Mutating a nanobody against subtilisin inhibitor 1

The target is subtilisin inhibitor 1, a protein from the grass family (Poaceae). The site comprises one face of a helix, a neighbouring strand, the loop between them and a proline-rich stretch near the N-terminus.

Target sequence: MEGSLMREKAGPPAPHHQNQKTSWPEVVGMPATPAVAKIMGDRPDVAVEVLPPGTHLLPGANPLRVRVFINGLGTVAKVPHVG

Starting nanobody: EVQVVESGGGLVQPGGSLRLSCAASGFTFSSSDIAIGWYRQAPGNQHERVAIIFSDGSTEYPDSVKGRFTISRDNAKNTGYLQMNSLKSEDTAVYYCATLTLVSGSLYKTYWGQGTQVTVSS

Backbone model:
Amino acid sequence: MEGSLMREKAGPPAPHHQNQKTSWPEVVGMPATPAVAKIMGDRPDVAVEVLPPGTHLLPGANPLRVRVFINGLGTVAKVPHVG
Amino acid sequence: EVQVVESGGGLVQPGGSLRLSCAASGFTFSSSDIAIGWYRQAPGNQHERVAIIFSDGSTEYPDSVKGRFTISRDNAKNTGYLQMNSLKSEDTAVYYCATLTLVSGSLYKTYWGQGTQVTVSS
Repeated sequence: MEGSLMREKAGPPAPHHQNQKTSWPEVVGMPATPAVAKIMGDRPDVAVEVLPPGTHLLPGANPLRVRVFINGLGTVAKVPHVG
Repeated sequence: EVQVVESGGGLVQPGGSLRLSCAASGFTFSSSDIAIGWYRQAPGNQHERVAIIFSDGSTEYPDSVKGRFTISRDNAKNTGYLQMNSLKSEDTAVYYCATLTLVSGSLYKTYWGQGTQVTVSS
């Protein structure tokens, strides 16, 4: 148990939540910048990547990443989630 | 290189006040950041966000500090501030500044300072 947590702990402390938020349906339709702000305000331990439609994704899940897909209007098109 | 440095911590009696500062370098607040937040951790406890200010000037506080803590920013000085009034023993913690920052074209990350100790004791 402690071994896994020790490997995930690097550098400055980050919020640690047993019920950590993993999806943001409330940001769909928002402009990208306020959506990123909401996501990172809730989860400052994640990196957020803003992507245009049709972006080819590299395989694999990442528990410290949230991808935000925007449409041609510059608004969030899909529910962002951890992964 | 992005750097974040906290200052202003110290020892204060209950009911006292402190003002924390968060000096950022390696980017300009108005062009690269989306928020400045303050987080705290007491020994044996989980981290708690105590304030966040977004680039549009809006702010959020948890109930535990609402009305006592005020976050602000001075973009010309690349500095954020946390004014802490009516301090209580339960506010004793290491306080960390975090900047929620655009790192490159489409990638956002958080940069953390190394923390400043606040001790509220009679």

All structures and binding changes here are computed, not measured. Each variant is made from, and compared with, the best design so far, called the reference.

1. Problem: What does F54I, in the nanobody's CDR2, do to the starting design? Solution: The variant ranks better and becomes the reference. Isoleucine rests against the target's Ala37, as phenylalanine does. Elsewhere, binder Ile34 gains contact with target Thr33, and binder Arg49 packs against target Gly41, though it also nears the like-charged Lys38. The smaller side chain may let its neighbours settle against the helix in this background.

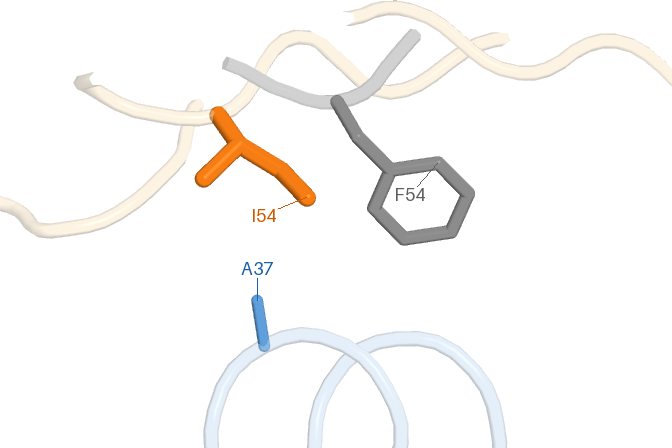
F54I beside target Ala37, with the old side chain gray, the new one orange and the target blue. The close-ups each come from a single predicted structure, whose polar contacts are dashed; some don't hold up in repeat predictions, and the text doesn't count them.

2. Problem: How does an aromatic ring fare in CDR3, with L107F? Solution: Predicted binding is weaker, so leucine stays. Leucine only grazes target Ala47, Val48 and Glu49, whereas phenylalanine lies against Glu49. The contacts do not explain the loss, but they show that closer packing need not improve a design.

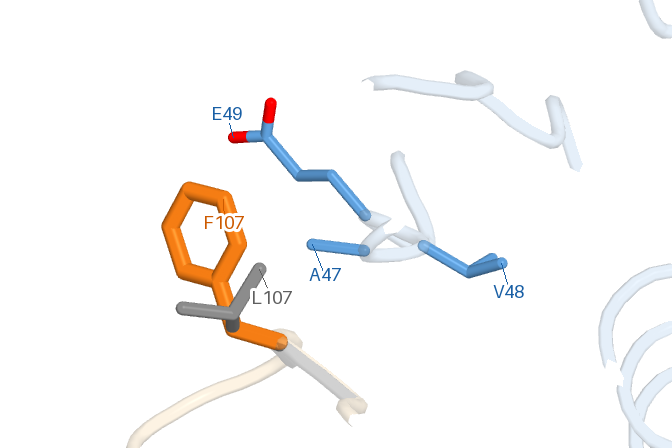
L107F with target Ala47, Val48 and Glu49.

3. Problem: What follows from combining L100F, Y108H, T110H and Y111F in CDR3? Solution: The variant ranks far worse and is dropped. It cannot be placed reliably on the target. In the reference, binder Leu100 and Tyr108 cover target Met40, binder Thr110 hydrogen-bonds to the backbone of target Pro44, and binder Tyr111 makes no lasting contact. Polar histidines may suit this largely nonpolar surface poorly, but no single mutation can be blamed.

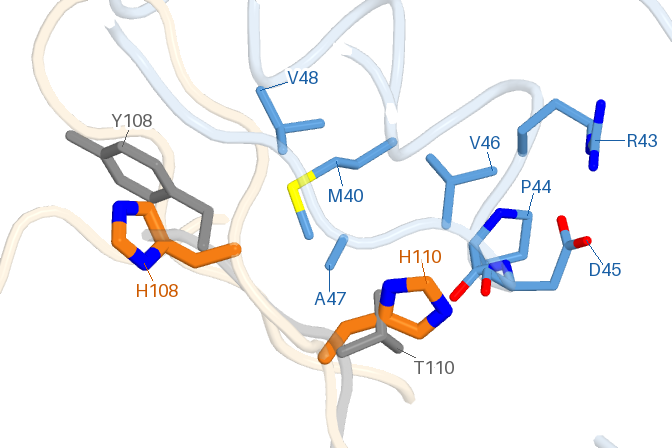
Y108H and T110H laid onto the reference pose, with target residues including Met40, Pro44 and Val48.

4. Problem: What is the effect of pairing D33F in CDR1 with L100M in CDR3? Solution: The predicted effect is positive, and both are carried forward. Methionine keeps leucine's contact with target Met40 and also reaches Gly41, while binder Trp112 loses touch with target Gly11. Binder position 33 makes no steady contact before or after. A flexible, unbranched methionine plausibly fits the helix better, although the pair is not separated.

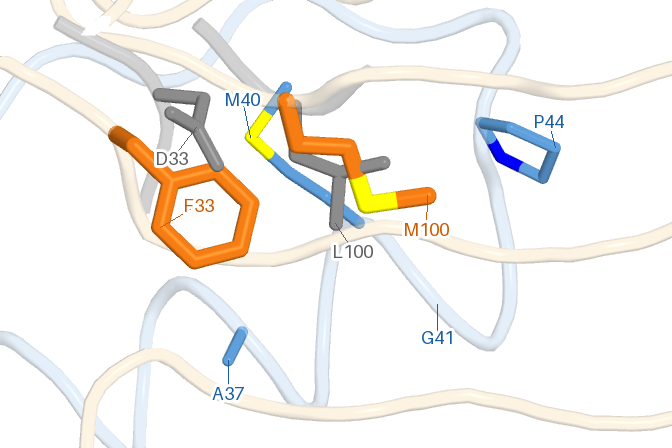
L100M and D33F with target Ala37, Met40, Gly41 and Pro44.

5. Problem: What happens when I54F returns phenylalanine to CDR2? Solution: The variant ranks about the same, and Ile54 is kept. Either side chain meets target Ala37, though with phenylalanine binder Ile34 and Arg49 lose their packing against target Thr33 and Gly41, respectively. Isoleucine's earlier advantage therefore seems to depend on the surrounding sequence.

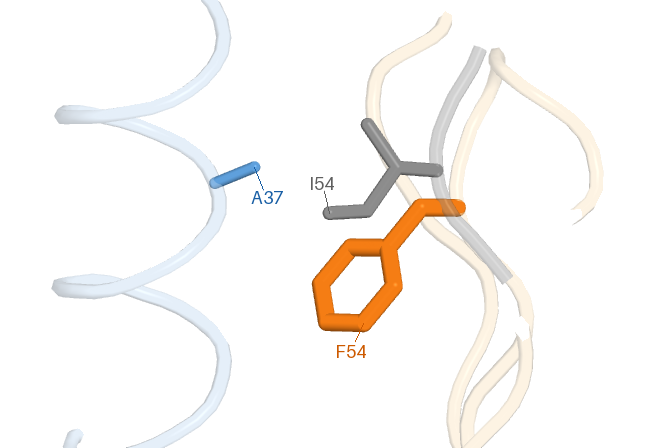
I54F beside target Ala37.

6. Problem: S106G removes a CDR3 side chain altogether; how does the design respond? Solution: Predicted binding is essentially unchanged, and serine remains. Glycine gives up serine's packing and side-chain hydrogen bond with target Val50 but retains the bond between the two backbones. That main-chain pairing, which needs no side chain, may be what matters here.

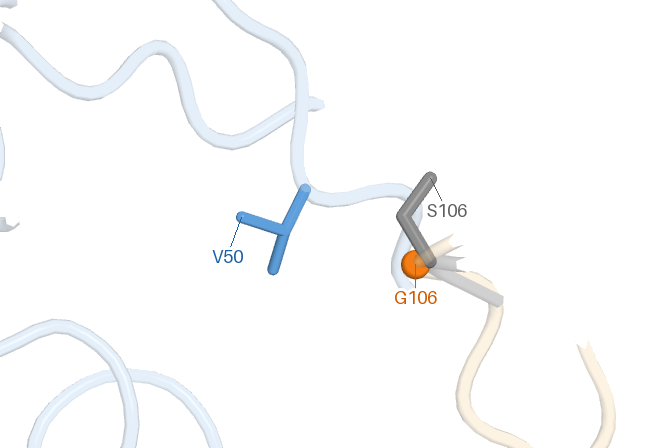
S106G beside target Val50.

7. Problem: Where does M100N, which puts an amide in CDR3, rank? Solution: It ranks far worse, so methionine stays. Methionine lies across target Met40 and Gly41, while the asparagine variant yields no dependable model of the complex. Asparagine is shorter and polar, and burying its amide without hydrogen-bond partners would be costly. This single mutation suggests that the position needs a hydrophobic side chain.

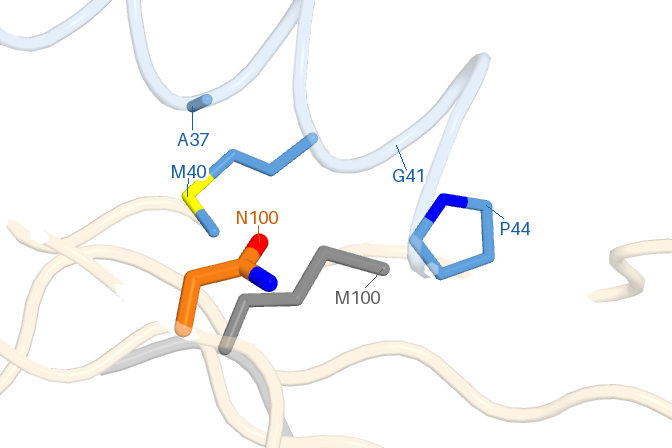
M100N with target Ala37, Met40, Gly41 and Pro44.

8. Problem: What do I34L in CDR1 and Y108V in CDR3 do together? Solution: They are expected to hurt greatly, and neither is kept. Valine preserves the backbone bond to target Val48 and the contacts with Val36 and Met40, but lacks tyrosine's reach to Val50. Leucine holds target Thr33 but loses Val36, and binder Ser106 loses its side-chain bond to target Val50. Thinner coverage of this hydrophobic patch is a likely cause, through either mutation or both.

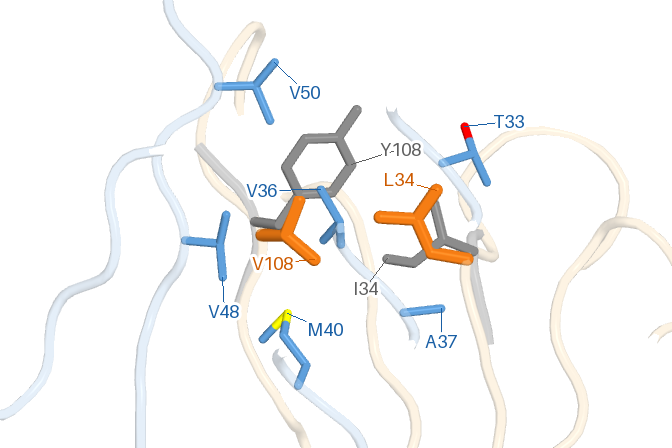
Y108V and I34L with target Thr33, Val36, Ala37, Met40, Val48 and Val50.

9. Problem: How do I54P and S55R in CDR2 fare alongside V103A and L107I in CDR3? Solution: Predicted binding is stronger, and all four enter the reference. Arg55 hydrogen-bonds to target Thr33, which serine only brushes, and Ile107 settles against target Glu49. Pro54 scarcely reaches target Ala37, and binder position 103 still has no steady contact. Binder Trp112 regains target Gly11, while binder Ile34 loses target Thr33. Arginine's long reach and isoleucine's preference for extended backbones could both contribute, but neither is isolated.

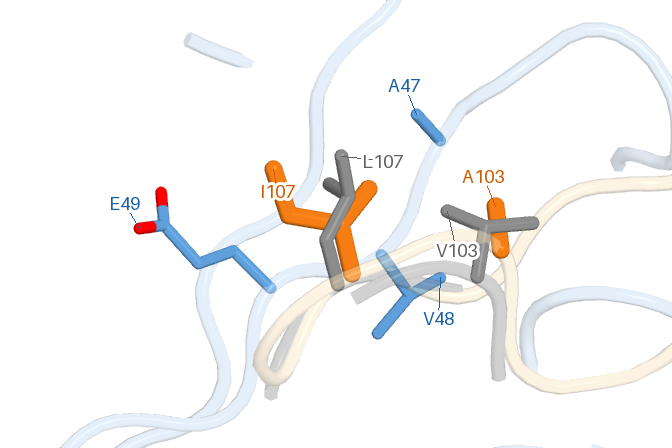
L107I and V103A with target Ala47, Val48 and Glu49.

10. Problem: What results from I34L in CDR1 plus S106R, I107N and T110S in CDR3? Solution: The predicted effect is strongly negative, and the reference stands. Leu34 trades target Ala37 for Thr33, and Arg106 lacks serine's side-chain bond to target Val50. Asn107 and Ser110 keep their predecessors' contacts, but binder Lys109 and Trp112 lose target Ala47 and Gly11, respectively. These modest shifts hardly explain so large a drop; replacing three beta-branched residues might also loosen the binder's local structure.

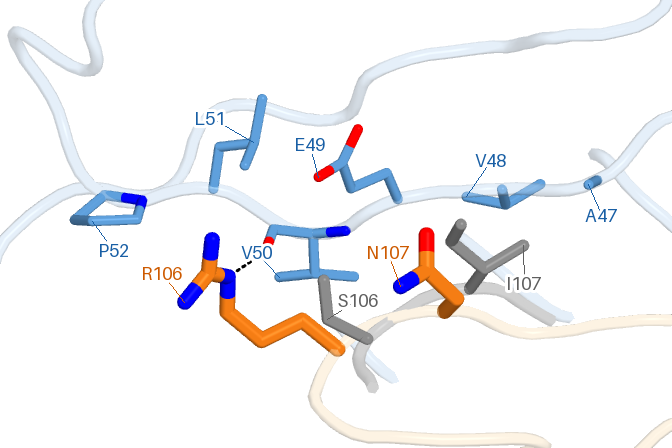
S106R and I107N along target Ala47 to Pro52.

11. Problem: How does the CDR3 pair I107L and T110V compare with the reference? Solution: It ranks worse and is set aside. Valine resembles threonine in shape and touches target Met40 and Pro44, but has no hydroxyl to bond with the Pro44 backbone. Leu107 merely skims the target strand. Packing also shifts elsewhere, with binder Gln41, Tyr96 and Lys109 losing contacts while Ile34 and Trp112 gain them. The missing hydrogen bond is a plausible cause, though I107L may share the blame.

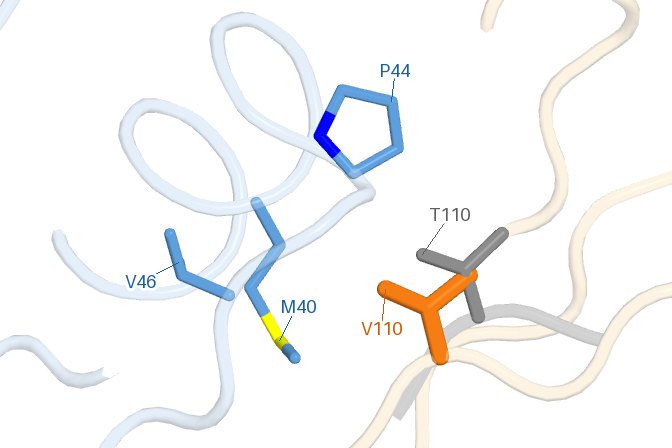
T110V with target Met40, Pro44 and Val46.

12. Problem: What comes of R55I in CDR2 with S106Y in CDR3? Solution: The predicted effect is neutral, and neither is adopted. Ile55 forfeits the hydrogen bond to target Thr33. Tyr106 keeps the backbone pairing with target Val50 and leans on Glu49 and Leu51, while binder Ile107 loses its Glu49 contact. Gains and losses may cancel, or these side-chain contacts may simply count for little.

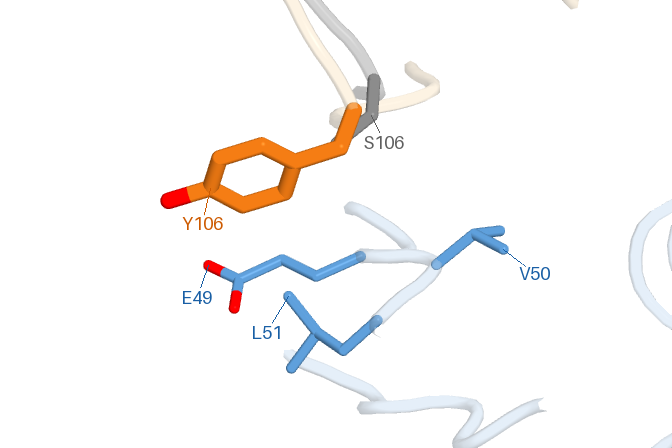
S106Y with target Glu49, Val50 and Leu51.

13. Problem: What is expected of the adjacent CDR3 mutations I107R and Y108V? Solution: Predicted binding is much weaker, and the reference is retained. No trustworthy pose emerges, so the new contacts are unknown. In the reference, Ile107 meets target Glu49 and Tyr108 spans target Val36, Met40 and Val50. Y108V also occurs in variant 8, which points to the lost ring without proving it responsible.

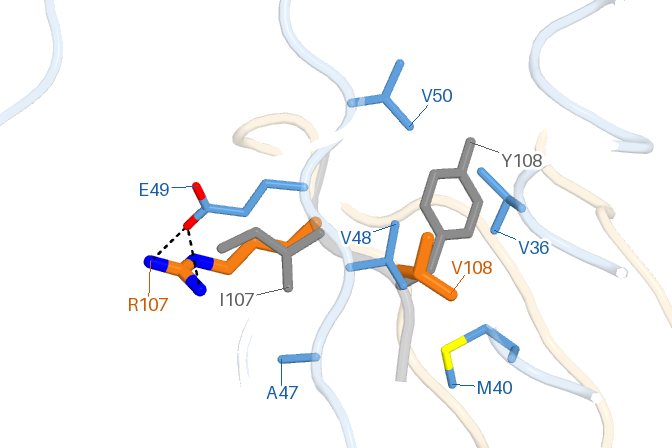
Y108V and I107R with target Val36, Met40 and Ala47 to Val50.

14. Problem: How do I34N in CDR1 and Y108R in CDR3 affect the design? Solution: The variant ranks far worse and is discarded. Its position on the target is uncertain. Binder Ile34 and Tyr108 both contact target Val36 in the reference, so an amide and a charged group probably make poor partners for that nonpolar surface.

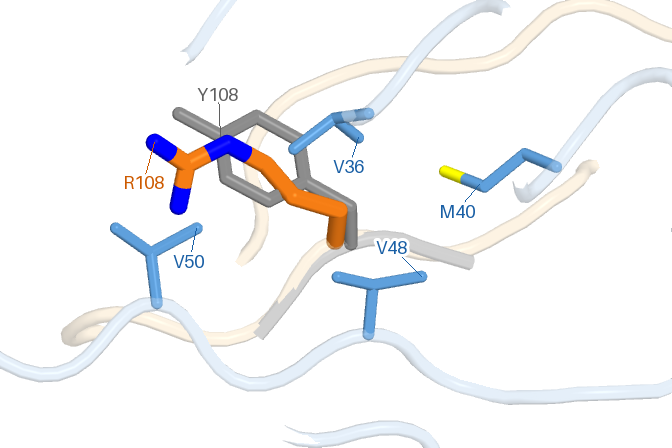
Y108R with target Val36, Met40, Val48 and Val50.

15. Problem: What does I52N, in CDR2, do on its own? Solution: It is expected to hurt, so isoleucine stays. Isoleucine lightly touches target Ala37 and Gly41, whereas asparagine has no stable contact. Binder Gln41 and Arg49 also lose their packing against target Pro13 and Gly41, respectively. Ile52 may thus support the binding face despite touching little of the target.

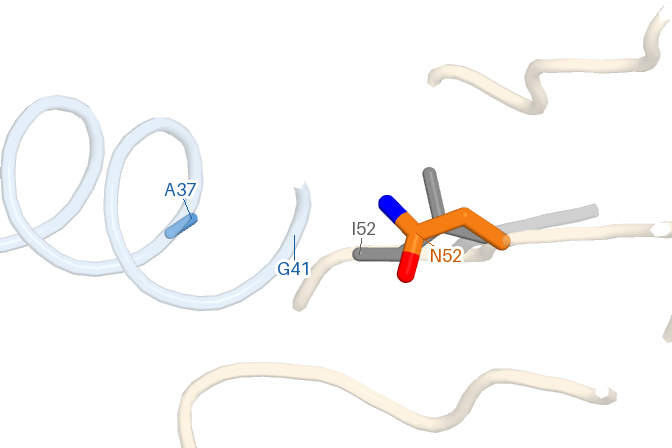
I52N with target Ala37 and Gly41.

16. Problem: Where do L102P and I107L, both in CDR3, leave the design? Solution: The predicted effect is negative, and neither is kept. Binder position 102 has no steady contact in either form, and Leu107 still meets target Glu49, but binder Lys109 loses target Ala47. Proline could constrain the loop, or leucine could suit the strand pairing less well; the contacts do not decide between them.

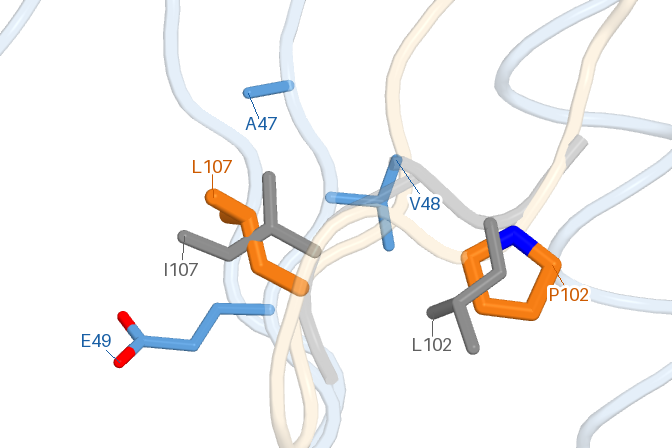
I107L and L102P with target Ala47, Val48 and Glu49.

The best design overall is variant 9, which differs from the start by D33F, F54P, S55R, L100M, V103A and L107I. It ranks far better than the start, and its interface is predicted with confidence.

Final nanobody: EVQVVESGGGLVQPGGSLRLSCAASGFTFSSSFIAIGWYRQAPGNQHERVAIIPRDGSTEYPDSVKGRFTISRDNAKNTGYLQMNSLKSEDTAVYYCATMTLASGSIYKTYWGQGTQVTVSS

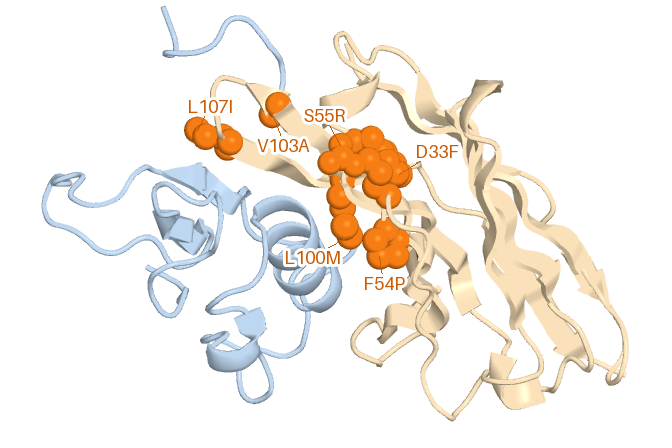
The final complex, with the target pale blue, the binder pale orange and side chains that differ from the start as orange spheres.

The predictions favor a binder whose CDR3 pairs its backbone with target Val48 and Val50 and covers the hydrophobic patch of Val36, Met40 and Val50. On the binder, that means a flexible nonpolar residue such as methionine at 100, tyrosine at 108 and threonine at 110, where it hydrogen-bonds to target Pro44. Isoleucine is favored at binder positions 34, 52 and 107. Of all these positions, only 52, 100 and 107 are probed by single mutations, so the other preferences are less certain. Framework residues such as Tyr39, Arg49 and Trp112 add contacts but are never varied.

Binder position 106 appears tolerant of small and large side chains, and no strict requirement emerges at 54 or 55. The predictions disfavor asparagine at 52 or 100, phenylalanine at 107, and combinations that replace Ile34, Tyr108 or Thr110, including those that put polar or charged groups over the hydrophobic patch.